# Design review of an antibody Fv against Eisenbergiella acyl carrier protein

Target, acyl carrier protein from Eisenbergiella: METVQEKVIHLIQKIGVEEEVKPEASLMDDLGLESLQIYTMLSDLEILFSIRIPEKVLMRVDTVQDMVNEIQKILGVS

Starting Fv, numbered sequentially along each chain: VH: EVQLQQSGTVLARPGASVKMSCEASGYTKGLLIIHWLKKRPGQGLEWIGTIIPDFGEASYNQRFKGKAKLTAVTSTSTAYMELSSLTNEDSAVYYCTRGDRGGGLALSLAYWGQGTTLTVSS VL: DIQMTQTTSSLSASLGDRVTISCRASQDIEDDLTWYQQKPDGTVKLLIYYASDLLSGVPSRFSGSGSGTDYSLTISNLEQEDVANYFCQQGYDFPLTFGGGTKLEIK

Structure prediction before any mutation:
């Protein structure tokens, strides 16, 4: 069973990022994701975890780990 | 062009189990995500659950936990739904669907299979 | 669960008419409302997403409006091909839920 972090990294890798996805990597600056890709990623994450992720969460997210942390908060896990 | 081809009509007895399939074809980018829906006459559609084949885990509507089991085979892009302990209330048309990949709207169900009719009779 | 209600189950109208179909959510769904058309042959098309955004390829005589809990689908200049069942769906929270549908017929 993958952890939240492992699932998030796995999903980001599947959306077409060729380099290794590291927790400290910036979604836009390091991984090269554009706005549409980030919104698609958000929607995919909602489905994967069966949660609602308010769009405003993206204001607090720069890195992969930031996204992991926000999802963990919504799920009530650490 | 995205297509979802569902398996054929099923006749079953109460207490049995059945398994139906949904094969996805056509070009898409990103994750394959398959939603399953139930339609009974005189009632609105019900969401049963969702599977992402690459992860192999499914999300379920609480009302269908224990009734439905979703699985998938990534190499053939095929999702499966097994319904167990069948009763007359399971008689319905079952649809598989997938979302549109634009604008963060994977829950807007752009592509629909033709439906699989299940009839449970004594 | 968020309940989606379409109080009108069937509607009869004439060619060229303007018709409006209503959908109400049991709570604010922040415009996460999708409209579908199911033709008599069973095929389903997505018409409108996010309450008012027209899917590419859908005729402009279809439009969506509303916010919060109250949403509407409008079909202007009704055509014979518009004979169908129209239903709404919220994607705001799980489980996904659907309206009961409104069947449109041409008299």

All structures and binding outcomes here are predictions, with no experiment behind them.

1. Given heavy p.Leu107Lys/light p.Phe94Met, the variant is expected to surpass the starting design in binding the target. Heavy Lys107 packs against target Ile47 as leucine does, and adds a salt bridge to target Glu46. Light Met94 gives up the phenylalanine's contacts with target Glu46, Ile47, Ser50 and Ile51, and heavy Ser59 loses its hydrogen bond to target Ser50. The new charge pair may outweigh these losses, though neither mutation is tested alone. This variant becomes the reference, the design on which further mutations are made.

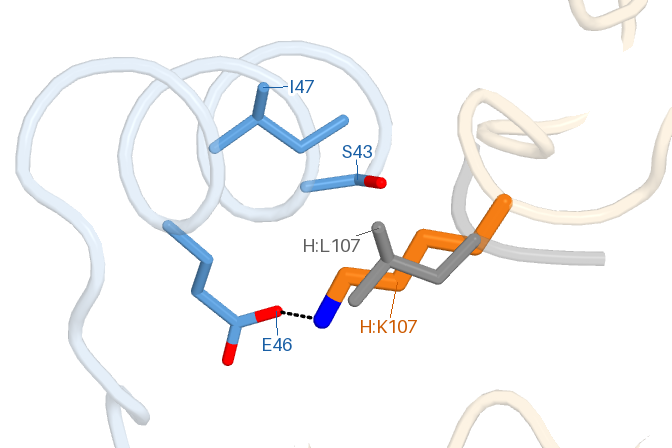
Heavy p.Leu107Lys, with the old side chain gray, the new one orange, and target Ser43, Glu46 and Ile47 blue. Here and below, any dashes link polar atoms that lie close in one sampled model; some don't hold up in repeat predictions, and the text doesn't count them.

2. If heavy p.Thr50Trp/light p.Tyr92Asp is made, the binder is predicted to bind far worse. In the reference, heavy Thr50 rests against target Ile47 and light Tyr92 against target Arg52. The variant cannot be placed reliably. Tryptophan may be too bulky here, and aspartate, though opposite in charge to arginine, lacks tyrosine's broad packing surface.

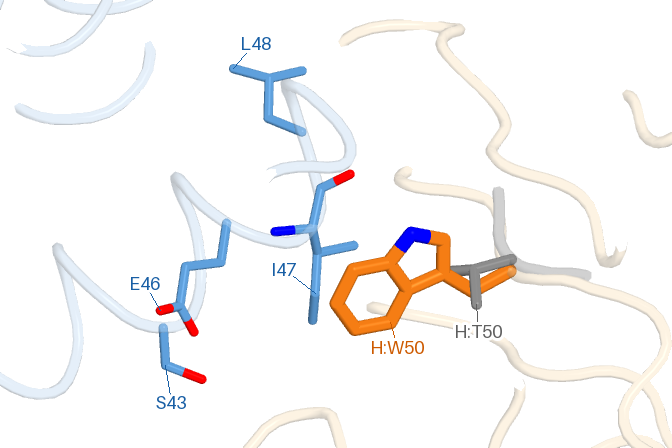
Heavy p.Thr50Trp, overlaid on the reference pose, with target Ser43, Glu46, Ile47 and Leu48.

3. Judged against the reference, heavy p.Gly103Leu/p.Lys107Pro confers diminished predicted binding. Heavy Gly103 has no stable contact to lose, whereas heavy Lys107 engages target Glu46 and Ile47. The new pose is uncertain, but proline cannot form the salt bridge and may distort CDR-H3.

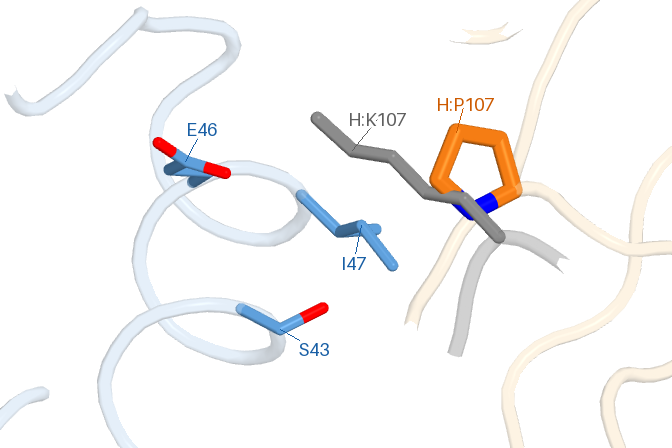
Heavy p.Lys107Pro with target Ser43, Glu46 and Ile47.

4. Prediction places heavy p.Ser59Gln/light p.Tyr92Glu below the reference. Heavy Ser59 only grazes target Ile47 and Ser50, while light Tyr92 lies against target Arg52. No dependable pose emerges, so crowding by glutamine and loss of the aromatic ring both remain possible causes.

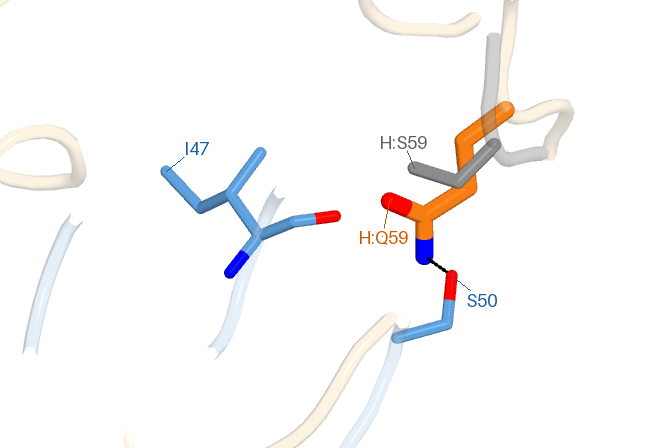
Heavy p.Ser59Gln with target Ile47 and Ser50.

5. Once heavy p.Phe55Pro/p.Lys107Asp is in place, the binder is expected to hold the target far more loosely. The mutations remove a ring that covers target Lys7, His10, Leu11 and Leu48, and reverse the charge facing target Glu46. Lost packing and repulsion between acids are plausible, although the variant's placement is unresolved.

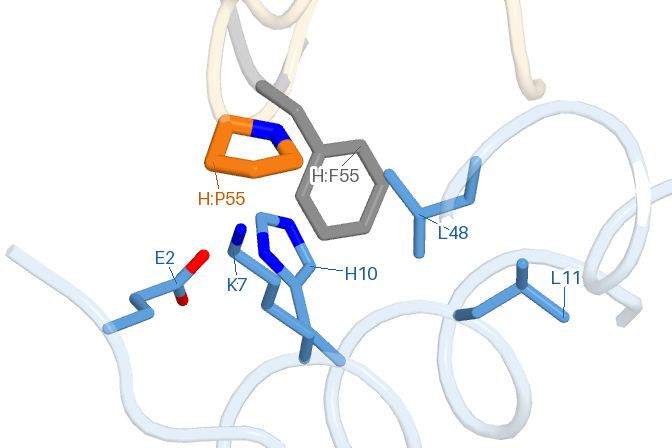
Heavy p.Phe55Pro, overlaid on the reference pose, with target Lys7, His10, Leu11 and Leu48.

6. If the binder is given heavy p.Asp54Glu/light p.Tyr92Val, it is predicted to bind much worse. Heavy Asp54 forms a salt bridge with target Lys14 in the reference. Glutamate keeps the charge but lengthens the reach, and valine offers target Arg52 less surface than tyrosine. Without a trustworthy pose, the cause stays open.

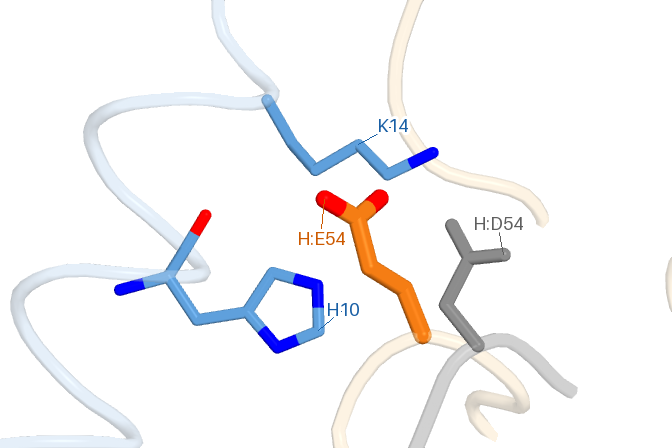
Heavy p.Asp54Glu, overlaid on the reference pose, with target His10 and Lys14.

7. Given heavy p.Arg101Pro/p.Leu105Asn, the variant is expected to bind better than the reference. Proline gives up the salt bridge from heavy Arg101 to target Asp44. Heavy Asn105 brushes target Ser43, where leucine has no lasting contact, and heavy Ala106 gains a backbone hydrogen bond to that serine. The pair may favor a CDR-H3 shape that fits the target helix well enough to repay the lost charge pair. This variant becomes the reference.

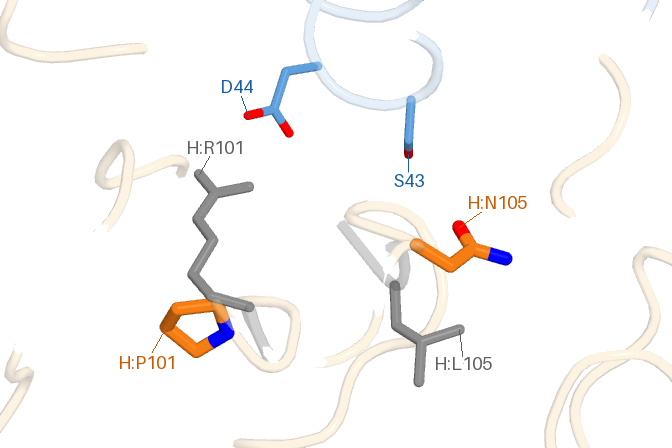
Heavy p.Arg101Pro/p.Leu105Asn with target Ser43 and Asp44.

8. If heavy p.Ile52Phe/p.Phe55Leu is made, modelled binding is far worse. The binder shifts to a different pose. Heavy position 52 leaves target Ile47 and Leu48 for Leu75 and Val77, and heavy Leu55 meets target Val4 and Lys7, abandoning most of the phenylalanine's patch. Both replacements are hydrophobic, which suggests that shape also matters here.

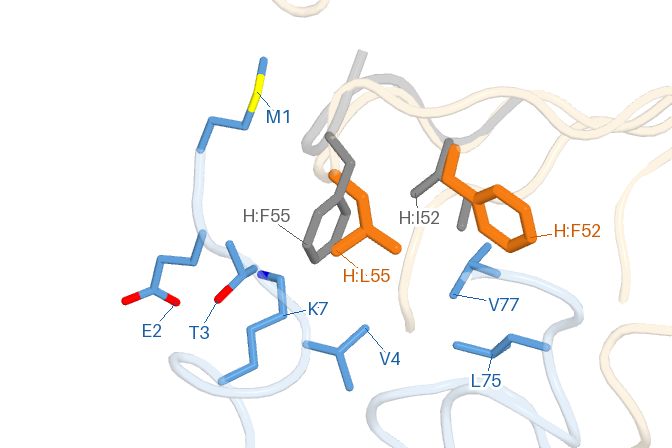
Heavy p.Ile52Phe/p.Phe55Leu, with the reference overlaid on the variant's pose, beside target Val4, Lys7, Leu75 and Val77.

9. Judged against the reference, heavy p.Ile33Gln/p.Glu57Phe confers greatly diminished predicted binding. Heavy Ile33 sits against target Asp44 and Ile47, and heavy Glu57 pairs with target Lys7. The variant finds no convincing pose, perhaps because it makes a packing residue polar while also removing a salt bridge.

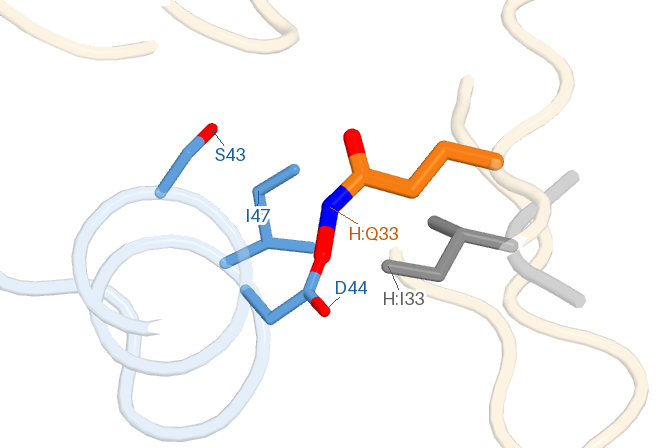
Heavy p.Ile33Gln with target Ser43, Asp44 and Ile47.

10. Prediction puts heavy p.Phe55Ser/light p.Tyr92Glu far below the reference. In an altered pose, heavy Ser55 only skims target Glu2 and Thr3, and light Glu92 loses the tyrosine's contact with target Arg52. A small polar side chain probably cannot replace the ring over target Leu11 and Leu48, and the new acid gains no salt bridge in return.

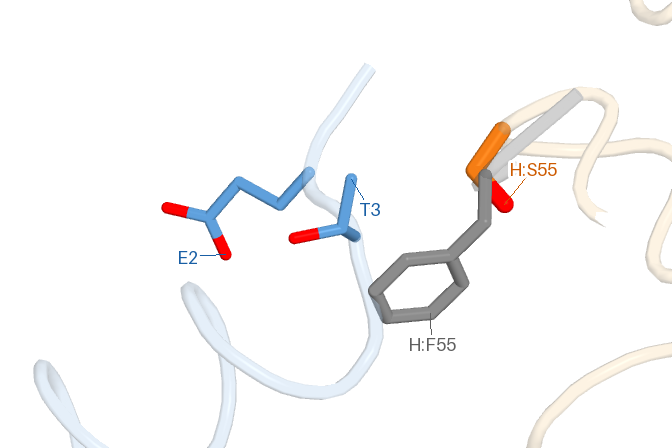
Heavy p.Phe55Ser, with the reference overlaid on the variant's pose, beside target Glu2 and Thr3.

11. Once heavy p.Gly103Leu/light p.Asp31Asn is in place, the binder is expected to hold the target more tightly. Heavy position 103 grazes target Leu36 before and after, and neither residue at light position 31 makes a stable contact. Elsewhere, heavy Pro101 gains a backbone hydrogen bond to target Thr40, while heavy Leu31 stops packing against target Asp44. The mutated side chains' contacts do not explain the gain, which may come from an adjusted loop. Since heavy Leu103 is tolerated here, proline is the likelier problem in variant 3. This variant becomes the reference.

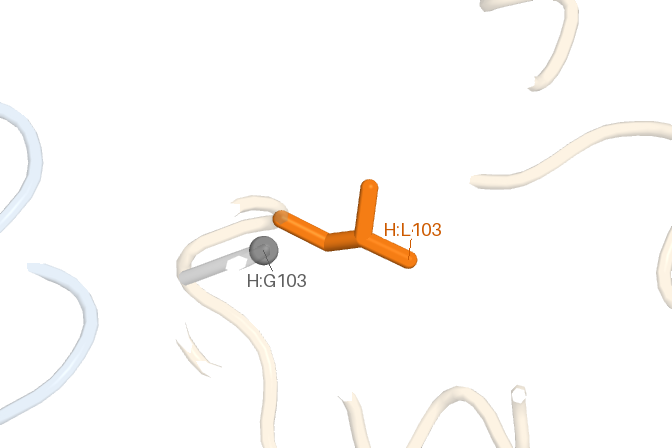
Heavy p.Gly103Leu, with no target residue near enough to draw.

12. If the binder is given heavy p.Gly30Asp/p.Asp54Thr, it is predicted to bind far worse. Heavy Gly30 lightly contacts target Lys14 and Ile15, and heavy Asp54 pairs with that lysine. The new geometry is uncertain, but threonine cannot keep the salt bridge, and an acid at heavy position 30 seems to be no substitute.

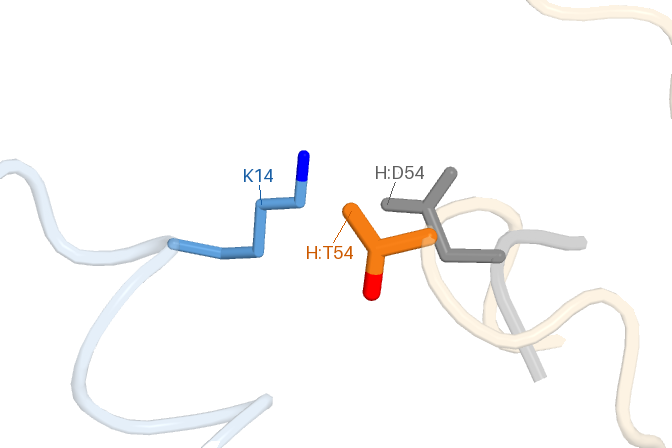
Heavy p.Asp54Thr with target Lys14.

13. Given heavy p.Gly30Asp/p.Ile52Phe, the variant is expected to fall short of the reference. Heavy Asp30 makes only glancing contacts, much as glycine does. Heavy Phe52 keeps target Ile47 and Leu48 and reaches Asp44, but heavy Ile33 loses target Asp44 and Ile47, and heavy Phe55 loses target Lys7. Heavy Glu57 also nears the like-charged target Glu2. The larger ring may displace its neighbours, at a cost that new contacts between heavy Ser59 and target Ile47 do not cover.

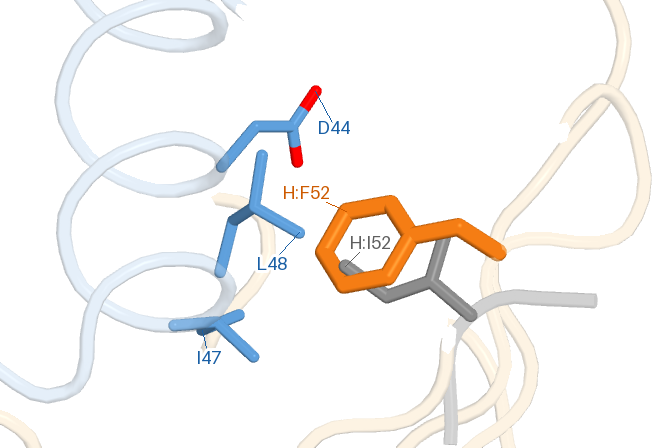
Heavy p.Ile52Phe with target Asp44, Ile47 and Leu48.

14. If heavy p.Gly102Val/p.Ala106Gln is made, computed binding is far weaker. In the reference, heavy Gly102 skims target Leu36, and heavy Ala106 makes the backbone hydrogen bond to target Ser43. Larger side chains may keep the loop from lying close to the helix, though there is no reliable pose to confirm it.

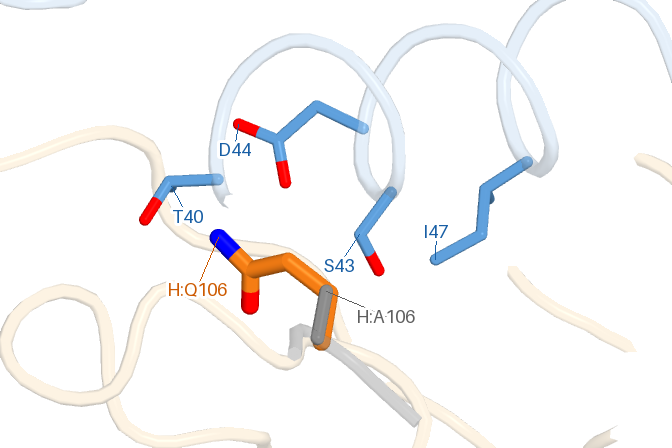
Heavy p.Ala106Gln, overlaid on the reference pose, with target Thr40, Ser43, Asp44 and Ile47.

15. Judged against the reference, heavy p.Ser59Thr/p.Gly104Ile confers reduced predicted binding. Heavy Thr59 keeps serine's faint contacts. Heavy Ile104 packs against target Leu36, where glycine only brushes target Leu36, Tyr39, Thr40 and Ser43. However, the hydrogen bonds from heavy Pro101 to target Thr40 and from light Tyr92 to target Arg52 disappear, as does the packing of heavy Ile52 against target Ile47. The added hydrophobic contact appears to come at the expense of the wider fit.

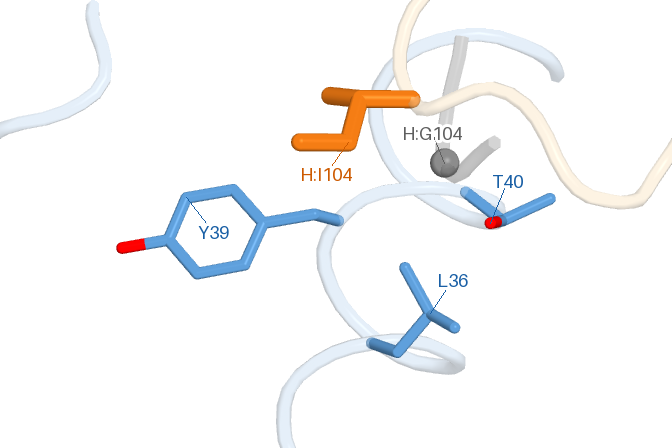
Heavy p.Gly104Ile with target Leu36, Tyr39 and Thr40.

16. Prediction ranks heavy p.Gly30Asp/p.Phe55Leu below the reference. Heavy Asp30 finds no lasting partner. Heavy Leu55 keeps target His10 and Leu11 and adds Lys14, but lets go of Lys7 and Leu48. Heavy Glu57 moves against target Leu48 and close to the acidic target Glu2, while heavy His35 replaces heavy Ile52 on target Ile47. Leucine seems unable to span the same patch as phenylalanine.

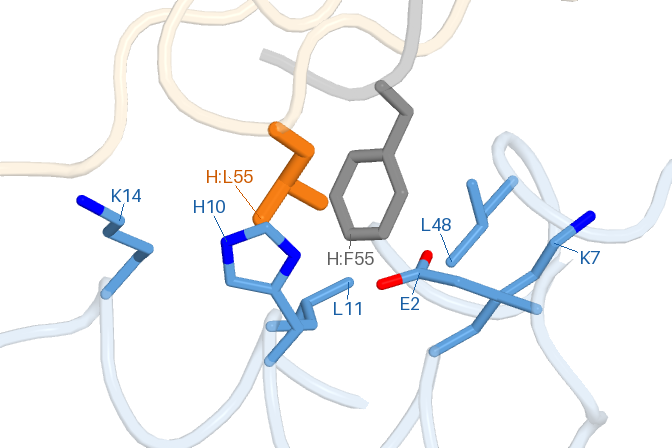
Heavy p.Phe55Leu with target Lys7, His10, Leu11, Lys14 and Leu48.

17. Once heavy p.Asp54Glu/p.Phe55Pro is in place, the binder is expected to hold the target much more loosely. Heavy Glu54 preserves the salt bridge to target Lys14, but heavy Pro55 retains only target His10 from the ring's patch. Heavy Ile33 also loses target Ile47. New packing of heavy Glu57 against target Leu48 and a hydrogen bond from heavy Ser59 to the backbone of target Ile47 do not compensate. With the charge pair intact, the missing ring is the likelier cause.

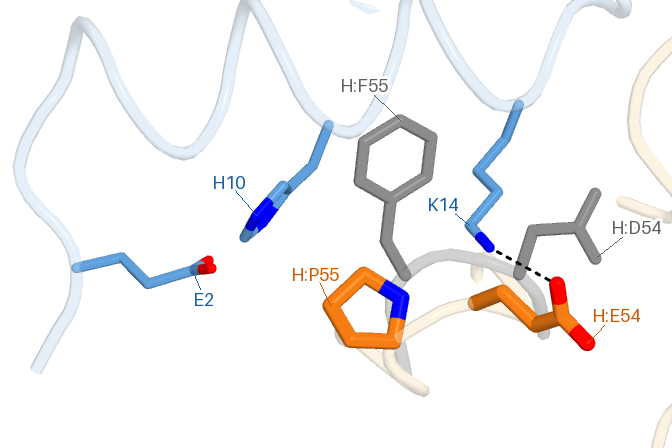
Heavy p.Asp54Glu/p.Phe55Pro, with the reference overlaid on the variant's pose, beside target Glu2, His10 and Lys14.

The best design overall is variant 11, which carries heavy p.Arg101Pro/p.Gly103Leu/p.Leu105Asn/p.Leu107Lys and light p.Asp31Asn/p.Phe94Met. It is predicted to bind far better than the starting design, with moderate confidence in its modelled interface.

Final Fv: VH: EVQLQQSGTVLARPGASVKMSCEASGYTKGLLIIHWLKKRPGQGLEWIGTIIPDFGEASYNQRFKGKAKLTAVTSTSTAYMELSSLTNEDSAVYYCTRGDPGLGNAKSLAYWGQGTTLTVSS VL: DIQMTQTTSSLSASLGDRVTISCRASQDIENDLTWYQQKPDGTVKLLIYYASDLLSGVPSRFSGSGSGTDYSLTISNLEQEDVANYFCQQGYDMPLTFGGGTKLEIK

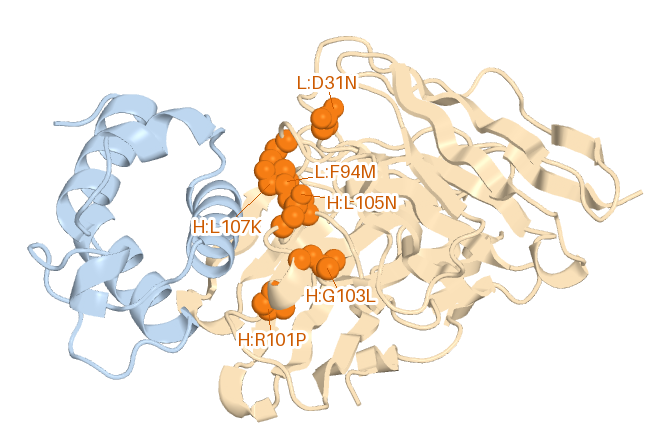
The final complex, with the target pale blue, the binder pale orange and side chains that differ from the start as orange spheres.

The predictions favor a hydrophobic centre bordered by complementary charges, although every mutation comes paired with another, so single-position preferences are inferred. Heavy Phe55 supplies an aromatic ring across target Lys7, His10, Leu11 and Leu48, and heavy Leu31 adds packing against target Leu11 and Lys14. The moderately sized heavy Ile33, Thr50 and Ile52 gather around target Ile47. At the edges, the models favor acids at heavy positions 54 and 57 for target Lys14 and Lys7, lysine at heavy 107 for target Glu46, and tyrosine at light 92 for target Arg52. They also favor a CDR-H3 that lets heavy Pro101 and Ala106 make backbone hydrogen bonds to target Thr40 and Ser43.

The predictions argue against replacing heavy Phe55 or light Tyr92, making heavy Ile33 polar, removing the charges at heavy 54, 57 or 107, and adding bulk at heavy 50, 52, 102, 104 or 106.